A protein surface that mixes charged side chains with exposed prolines and aromatic rings poses an awkward chemical problem. A binder has to cover the nonpolar patches, yet every polar group it buries loses water and needs a new partner. The target here, a helix-turn-helix domain protein from Gemmata, offers such a surface, spread over helices and loops.

Target sequence: MARPATPMFPEPTAEEICSEGALSPDGAAEFTSLSRPEIDRAIARGEIEIFRYGRRVLIAKREAVRWLATYLEASRQNAGRI

The binder is a nanobody of 122 residues.

Starting design: QVQLQESGGGSVQPGGSLTLSCAASGYTYSILSTGWFRQAPGKENEGVAAISVNGGSTTYADSVKGRFTISRDNAKDTVYLRMNSLKPEDTAIYYCASKGLSGRTSRRLIYWGQGTQVTVSS

Folding the sequences together gives this model.
């Protein structure tokens, strides 16, 4: 099965990505029930997409949900290796 | 992972209508946009229509404007392509594809369906 090139596949805007809401890093920690340092590490490692408004960082709720799912998957696999 | 499943293809006479469906499953919360693409025998791939996750942005190829309508049912994680006034030149394999979040700025993941045949002939 051949896959076509994607020249008409437009990049969604930040507004579209954040259409269900956006969170500060503190808000993301509260939303995911993880520590703020864990959110900060994810940002630093490039694991969670962010938007910057001046010095403020915003994380789309959709991205927080996506990232949490991958975080929980990885944590289960690591924790299961006792 | 996101899986896409197309349905609704088939054969119709010129002037007829078909509606294609693209049902998403898996980590559908990561989907940002979904589009329809087609490849006819002996022709290059063509983007047909695309819709954003919130339905606020739609695009259409000039060749289908006014005849095709893309829409989204968020409750079903399904995107539709309503094709009216079909012409023989619309005959192709139609693929849906979704662009999704990856956690990396500026790079998106692309998920593809397996394709569904649309044939418009007398």
């Amino acid at each position: 099965m051949a896959r076509p090139a994607t020249p008409m596949f437009p990049e969604p805007t930040a507004e579209e990505i954040c259409s269900e809401g956006a969170l500060s890093p503190d808000g993301a920690a509260e939303f995911t029930s993880l520590s703020r340092p864990e959110i900060d590490r994810a940002i630093a490692r490039g694991e969670i997409e962010i938007f910057r408004y001046g010095r403020r960082v915003l994380i789309a709720k959709r991205e927080a949900v996506r990232w949490l799912a991958t975080y929980l998957e990885a944590s289960r696999q690591n924790a299961g290796r006792i | 992972q996101v899986q896409l499943q197309e349905s609704g293809g088939g054969s119709v006479q010129p002037g007829g209508s078909l509606t294609l469906s693209c049902a998403a499953s898996g980590y559908t919360y990561s989907i940002l946009s979904t589009g329809w693409f087609r490849q006819a025998p002996g022709k290059e791939n063509e983007g047909v229509a695309a819709i954003s996750v919130n339905g606020g942005s739609t695009t259409y190829a000039d060749s289908v404007k006014g005849r095709f309508t893309i829409s989204r049912d968020n409750a079903k994680d399904t995107v539709y392509l309503r094709m009216n006034s079909l012409k023989p030149e619309d005959t192709a394999i139609y693929y849906c594809a979704s662009k999704g979040l990856s956690g990396r700025t500026s790079r998106r993941l692309i998920y593809w369906g397996q394709g569904t045949q649309v044939t418009v002939s007398s």

All structures and binding effects described here are computed, and none has been measured. Residues are numbered sequentially along each chain, not by an antibody scheme.

At the start, the binder's CDR1 loop meets target R62, V65 and R66, and CDR2 hydrogen-bonds to target E16. CDR3 forms salt bridges with target E11 and E49 and joins the framework in covering target F9. Each round edits the parent, meaning the best design so far, and its edits carry forward only if the variant is predicted to bind better.

Round 1 combines L32F in CDR1 with G103K in CDR3. The leucine rests against target P12, and the glycine grazes target R66. The variant is predicted to bind worse, and its placement on the target is uncertain. The larger ring may crowd the proline, or the lysine may repel the arginine, but the pair cannot tell us which.

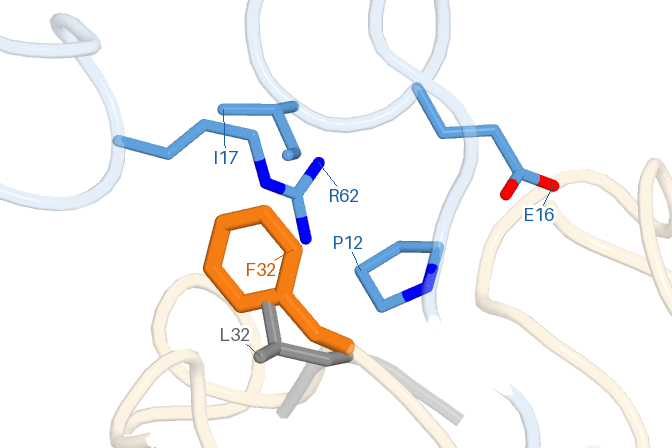
L32F near target P12, E16, I17 and R62, with the old side chain gray, the new one orange and target residues blue, as in all the close-ups. Each close-up shows one of several predicted models, with close polar atoms joined by dashes; the text follows the consensus of the predictions, so the two can differ.

Round 2 makes S102G in CDR3, where the serine only brushes target R66. The result is a poorer predicted binder with no dependable pose. So light a contact explains little, though glycine may leave the loop too flexible.

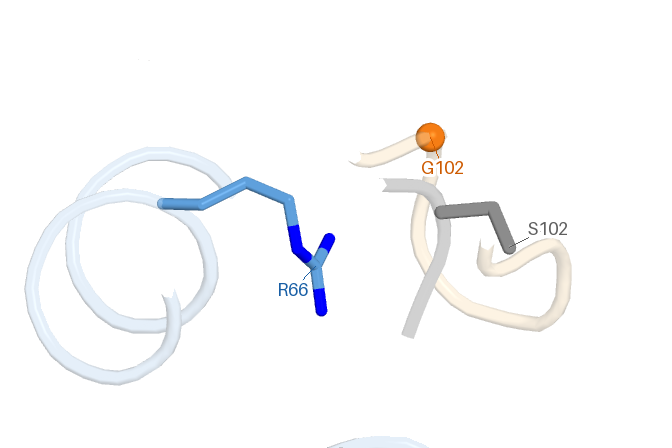
S102G beside target R66.

In round 3, S33E replaces a CDR1 serine that lightly contacts target F9 and P10. This design is predicted to bind far worse, and it cannot be placed reliably. A plausible cause is that a longer, charged side chain is forced against two nonpolar rings, close to the acidic target E11.

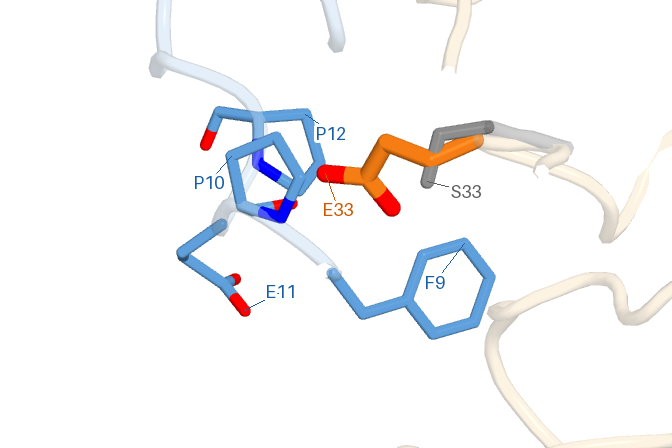
S33E, superimposed on the parent's pose, with target F9, P10, E11 and P12.

Round 4 pairs Y27R with S102Y. The CDR1 tyrosine just reaches target E73, and the serine again lies at the edge of target R66. The pair gives a poorer predicted binder whose position is in doubt. An arginine near a glutamate looks attractive, but there is no trustworthy evidence of a salt bridge, and either edit could be responsible.

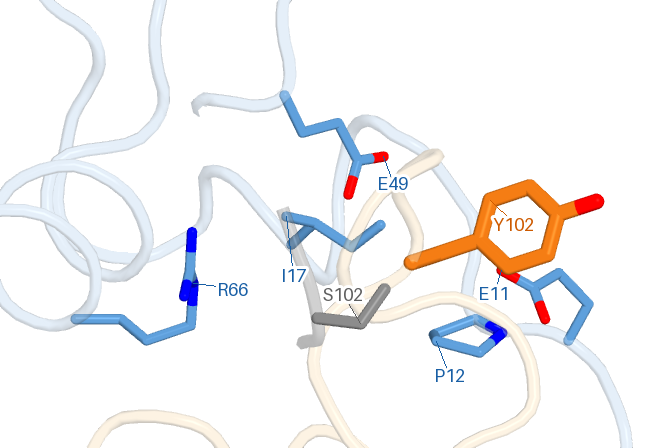
S102Y, superimposed on the parent's pose, with target E11, P12, I17, E49 and R66.

Round 5 tests S98N at a CDR3 serine that skims target F9. The variant is predicted to bind worse, with an unsettled pose. The contacts offer no explanation, although the amide may need more room than the hydroxyl did.

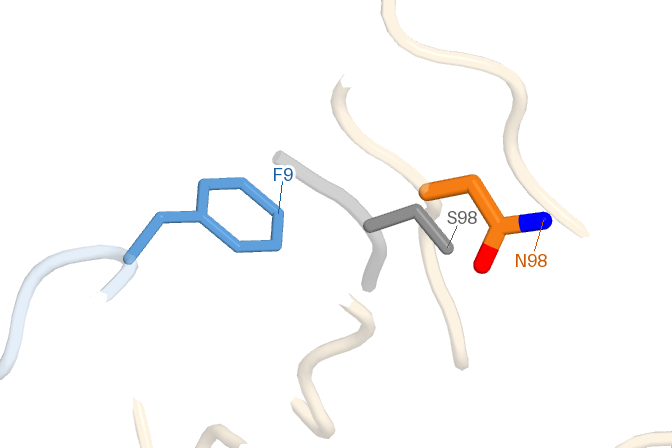
S98N beside target F9.

Round 6 brings N54H in CDR2 and S106T in CDR3. The asparagine grazes target E16 and S19, while the serine has no lasting contact with the target. This variant is a better predicted binder and becomes the parent.

Binder H54 lies against target E16 and hydrogen-bonds to it through its backbone, as does binder G55. Binder T106 forms a backbone-to-backbone hydrogen bond with target G46 and nestles against target I48 and E49. Binder S57 also reaches target P10, while some contacts with target P4 and R66 are lost. Better anchoring of both loops probably outweighs those losses, though neither edit can be credited alone.

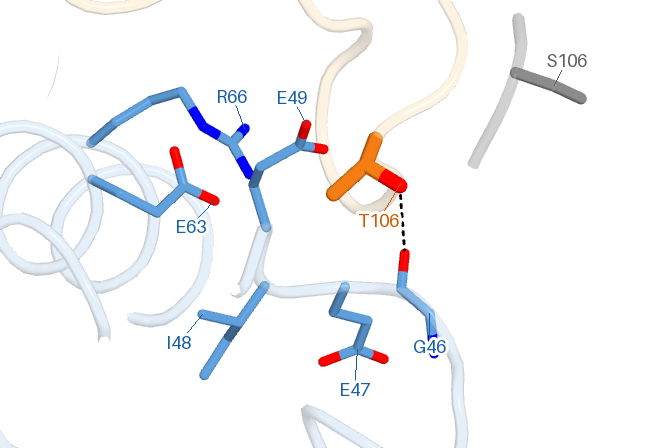
S106T with target G46, E47, I48, E49, E63 and R66, the earlier binder superimposed on the variant's pose.

Round 7 enlarges two CDR2 residues through A50W and V53I. The alanine has slight contact with target M8, F9 and P10, and the valine sits against target P12. The variant is predicted to bind about as well as the parent, which stays.

The tryptophan covers all three target residues and hydrogen-bonds to the P10 backbone, while the isoleucine meets target R62. Binder H54 and Y29 gain contacts too, but binder S33 loses its hold on target P10, and binder S52 no longer leans on target P12. The added bulk seems to trade one set of contacts for another.

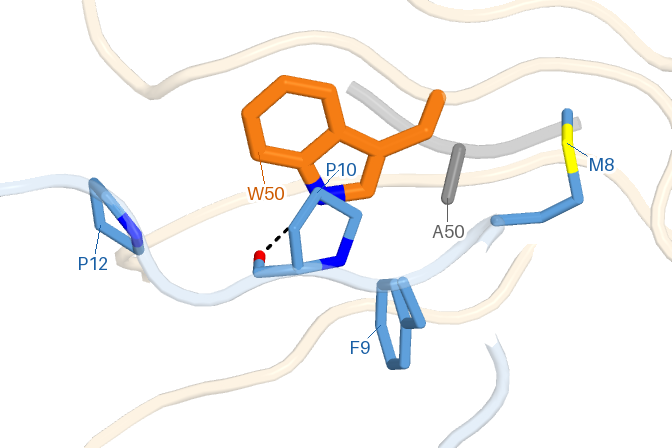
A50W with target M8, F9, P10 and P12.

Round 8 makes R104G and T106S in CDR3. The arginine forms a salt bridge with target E47 and lies across target T70 and A74, though it is also near the like charge of target R45. The threonine contacts target G46, I48 and E49. The outcome is a far poorer predicted binder.

The new glycine hardly reaches target E47. The serine keeps its hold on target G46 and E49 but loses I48, and binder G103 gives up a backbone hydrogen bond to target R66. Losing the salt bridge and nonpolar contact together probably costs more than relieving the repulsion saves.

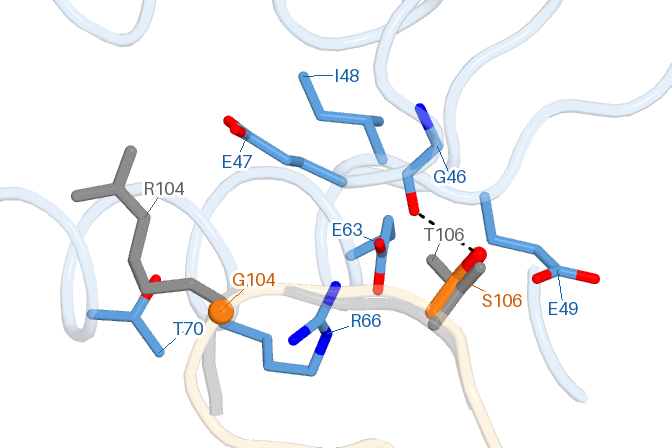
R104G and T106S with target G46, E47, I48, E49, E63, R66 and T70.

Round 9 couples G103S with T106S. The glycine's backbone hydrogen-bonds to target R66, and the threonine sits against target I48 and E49. This design is predicted to bind far worse, and no convincing pose emerges. T106S is common to this round and the previous one, suggesting that the threonine's methyl group matters, but neither round isolates it.

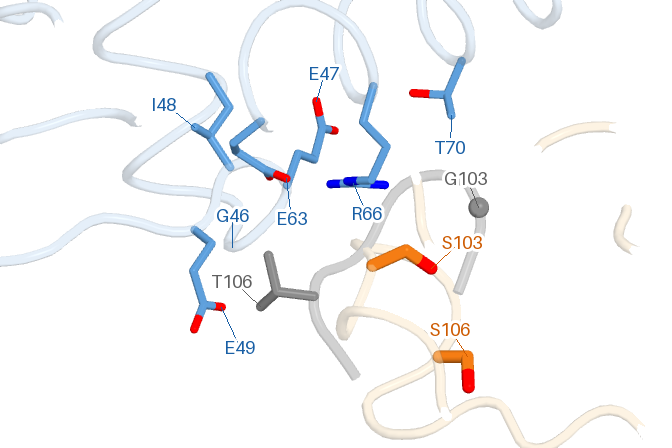
G103S and T106S, superimposed on the parent's pose, with target G46, E47, I48, E49, E63, R66 and T70.

Round 10 introduces S30H and R108Q. The CDR1 serine brushes target R66, whereas the CDR3 arginine forms salt bridges with both target E11 and E49. The variant is a much poorer predicted binder, of uncertain orientation. Neutral glutamine cannot balance two carboxylates, which makes it the likelier cause, although the histidine may contribute.

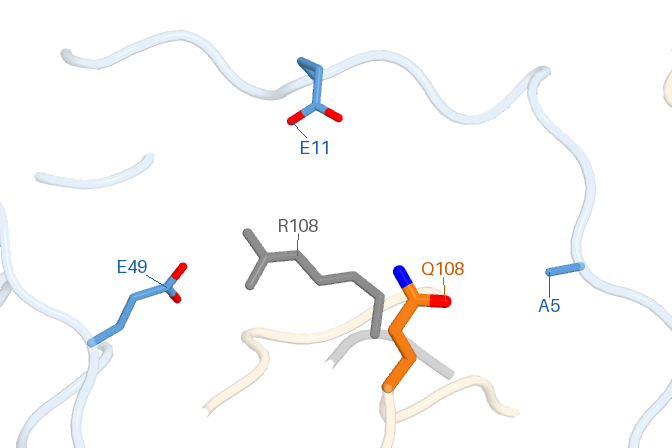
R108Q with target A5, E11 and E49.

In round 11, Y29W accompanies S102P. The CDR1 tyrosine spans target R62, V65 and R66, and the serine has marginal contact with R66. Together the edits are predicted to make binding far worse, and the pose is unreliable. Tryptophan may be too large for this spot on the helix, or proline, with its restricted backbone and missing amide hydrogen, may distort CDR3.

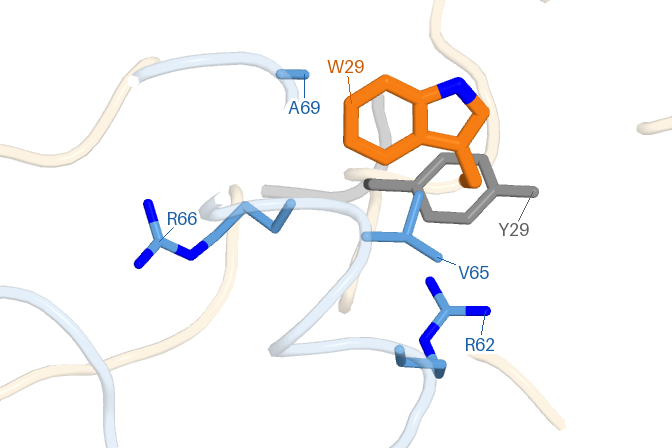
Y29W with target R62, V65, R66 and A69.

Round 12 makes S52T in CDR2, where the serine touches target P12 and hydrogen-bonds to target E16. The variant is predicted to bind better and takes over as parent.

Threonine keeps both interactions and also reaches target P10, which binder S57 no longer touches. Binder K99 gains a hydrogen bond to the backbone of target F9. The likely advantage is that the hydroxyl still serves the glutamate while the added methyl fills space beside the prolines.

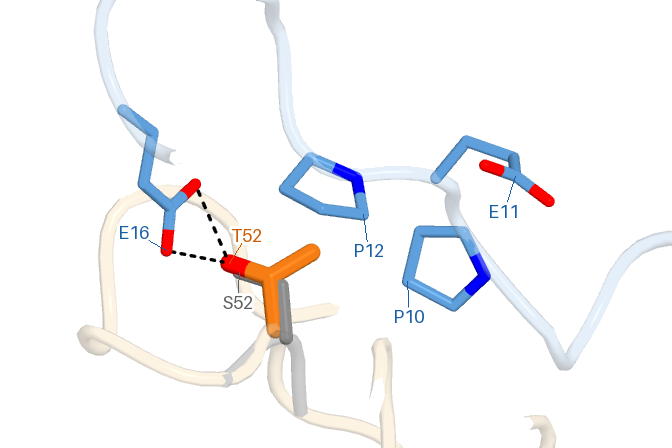
S52T with target P10, E11, P12 and E16.

Round 13 tries S98R at the serine bordering target F9. This is a far poorer predicted binder. The arginine makes no more contact with F9 than the serine did, and binder V53 parts from target P12. These small shifts do not account for the size of the drop, but together with S98N the result suggests that the position has little room.

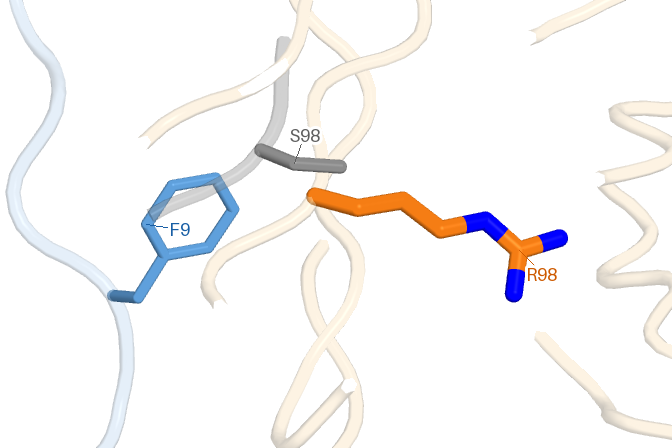
S98R beside target F9.

Round 14 joins Y29N with G103Y. The tyrosine being replaced lies over target R62, V65 and R66, and the glycine's backbone bonds to R66. The combination is a better predicted binder, and both edits pass into the new parent.

Binder N29 stays against both arginines and adds a hydrogen bond to the backbone of target R62, while binder Y103 rests on target T70. Binder K99 loses its bond to the target F9 backbone and some contact with target E11. The new hydrogen bond and the ring's contact with the helix could each help, and their shares are unknown.

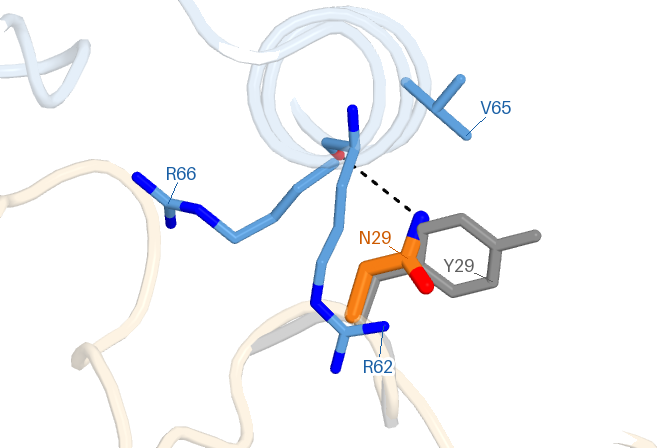
Y29N with target R62, V65 and R66.

Round 15 applies L32F alone to the leucine resting on target P12. The design is predicted to bind far worse. Phenylalanine still touches P12, and binder H54 and T106 each add a contact. However, binder Y27 leaves target A69, and binder T28 and N29 both lose hydrogen bonds to target R62. The ring appears to pry CDR1 away from the helix.

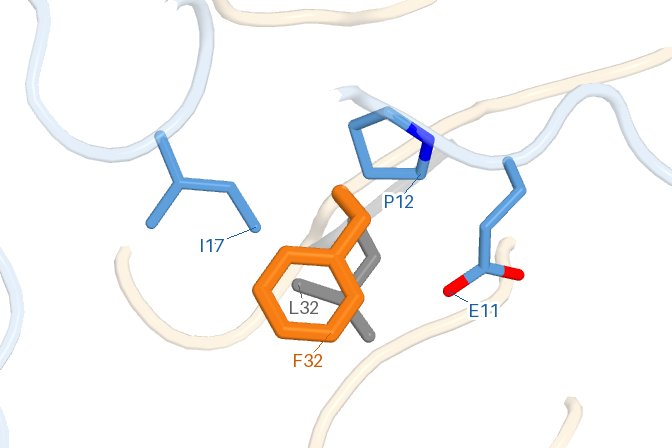
L32F with target E11, P12 and I17.

Round 16 combines L32Y with I110L. The leucine contacts target P12, and the CDR3 isoleucine lies against target F9. The result is a much poorer predicted binder that cannot be positioned with confidence. Crowding by an aromatic ring would fit all three variants at binder position 32, though altered branching beside F9 may also matter.

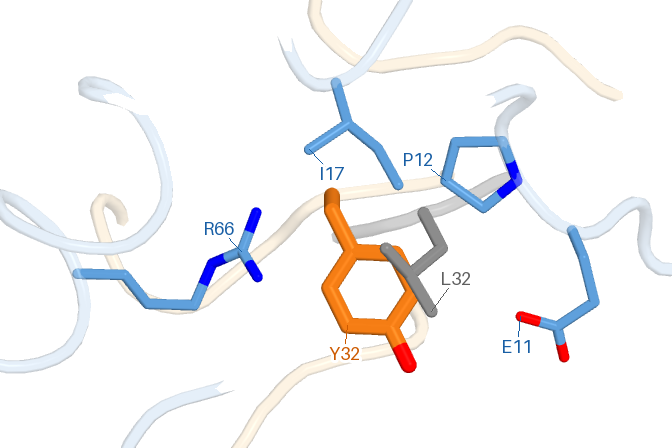
L32Y with target E11, P12, I17 and R66.

The best design overall is the parent from round 14, carrying Y29N, S52T, N54H, G103Y and S106T. It is predicted to bind far better than the starting design, and its interface is modelled with confidence.

Final design: QVQLQESGGGSVQPGGSLTLSCAASGYTNSILSTGWFRQAPGKENEGVAAITVHGGSTTYADSVKGRFTISRDNAKDTVYLRMNSLKPEDTAIYYCASKGLSYRTTRRLIYWGQGTQVTVSS

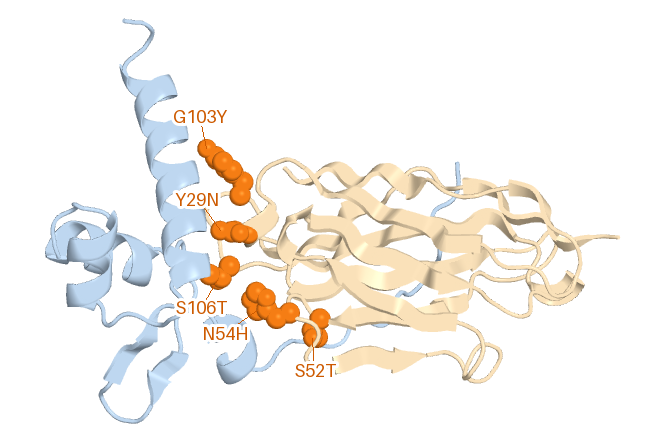
The whole final complex, with the target pale blue, the binder pale orange and the side chains that differ from the start as orange spheres.

The predictions favor a close, compact fit around the target's loop from P4 to P12. Binder F37, A97, K99 and I110 surround target F9, while binder L32, S33, A50, T52 and V53 cover target P10 and P12. Threonine suits position 52, offering nonpolar contact along with a hydrogen bond to target E16, which the backbone of binder residues 54 to 56 also holds.

The target's other acidic residues call for positive partners: binder K99 and R108 for E11, R108 for E49, and R104 for E47. Target R62 and R66 are instead held largely by backbone hydrogen bonds from CDR1 and CDR3. Nearby, the predictions favor binder N29 together with Y103, which meets target T70. They likewise favor H54 together with T106, which meets target I48.

The changes to avoid, by the same predictions, are aromatic rings at binder position 32, glutamate at 33, larger side chains at 98 and glycine at 102. Removing the arginines at 104 and 108 or the methyl at 106 also looks risky, though each was tested only alongside another edit.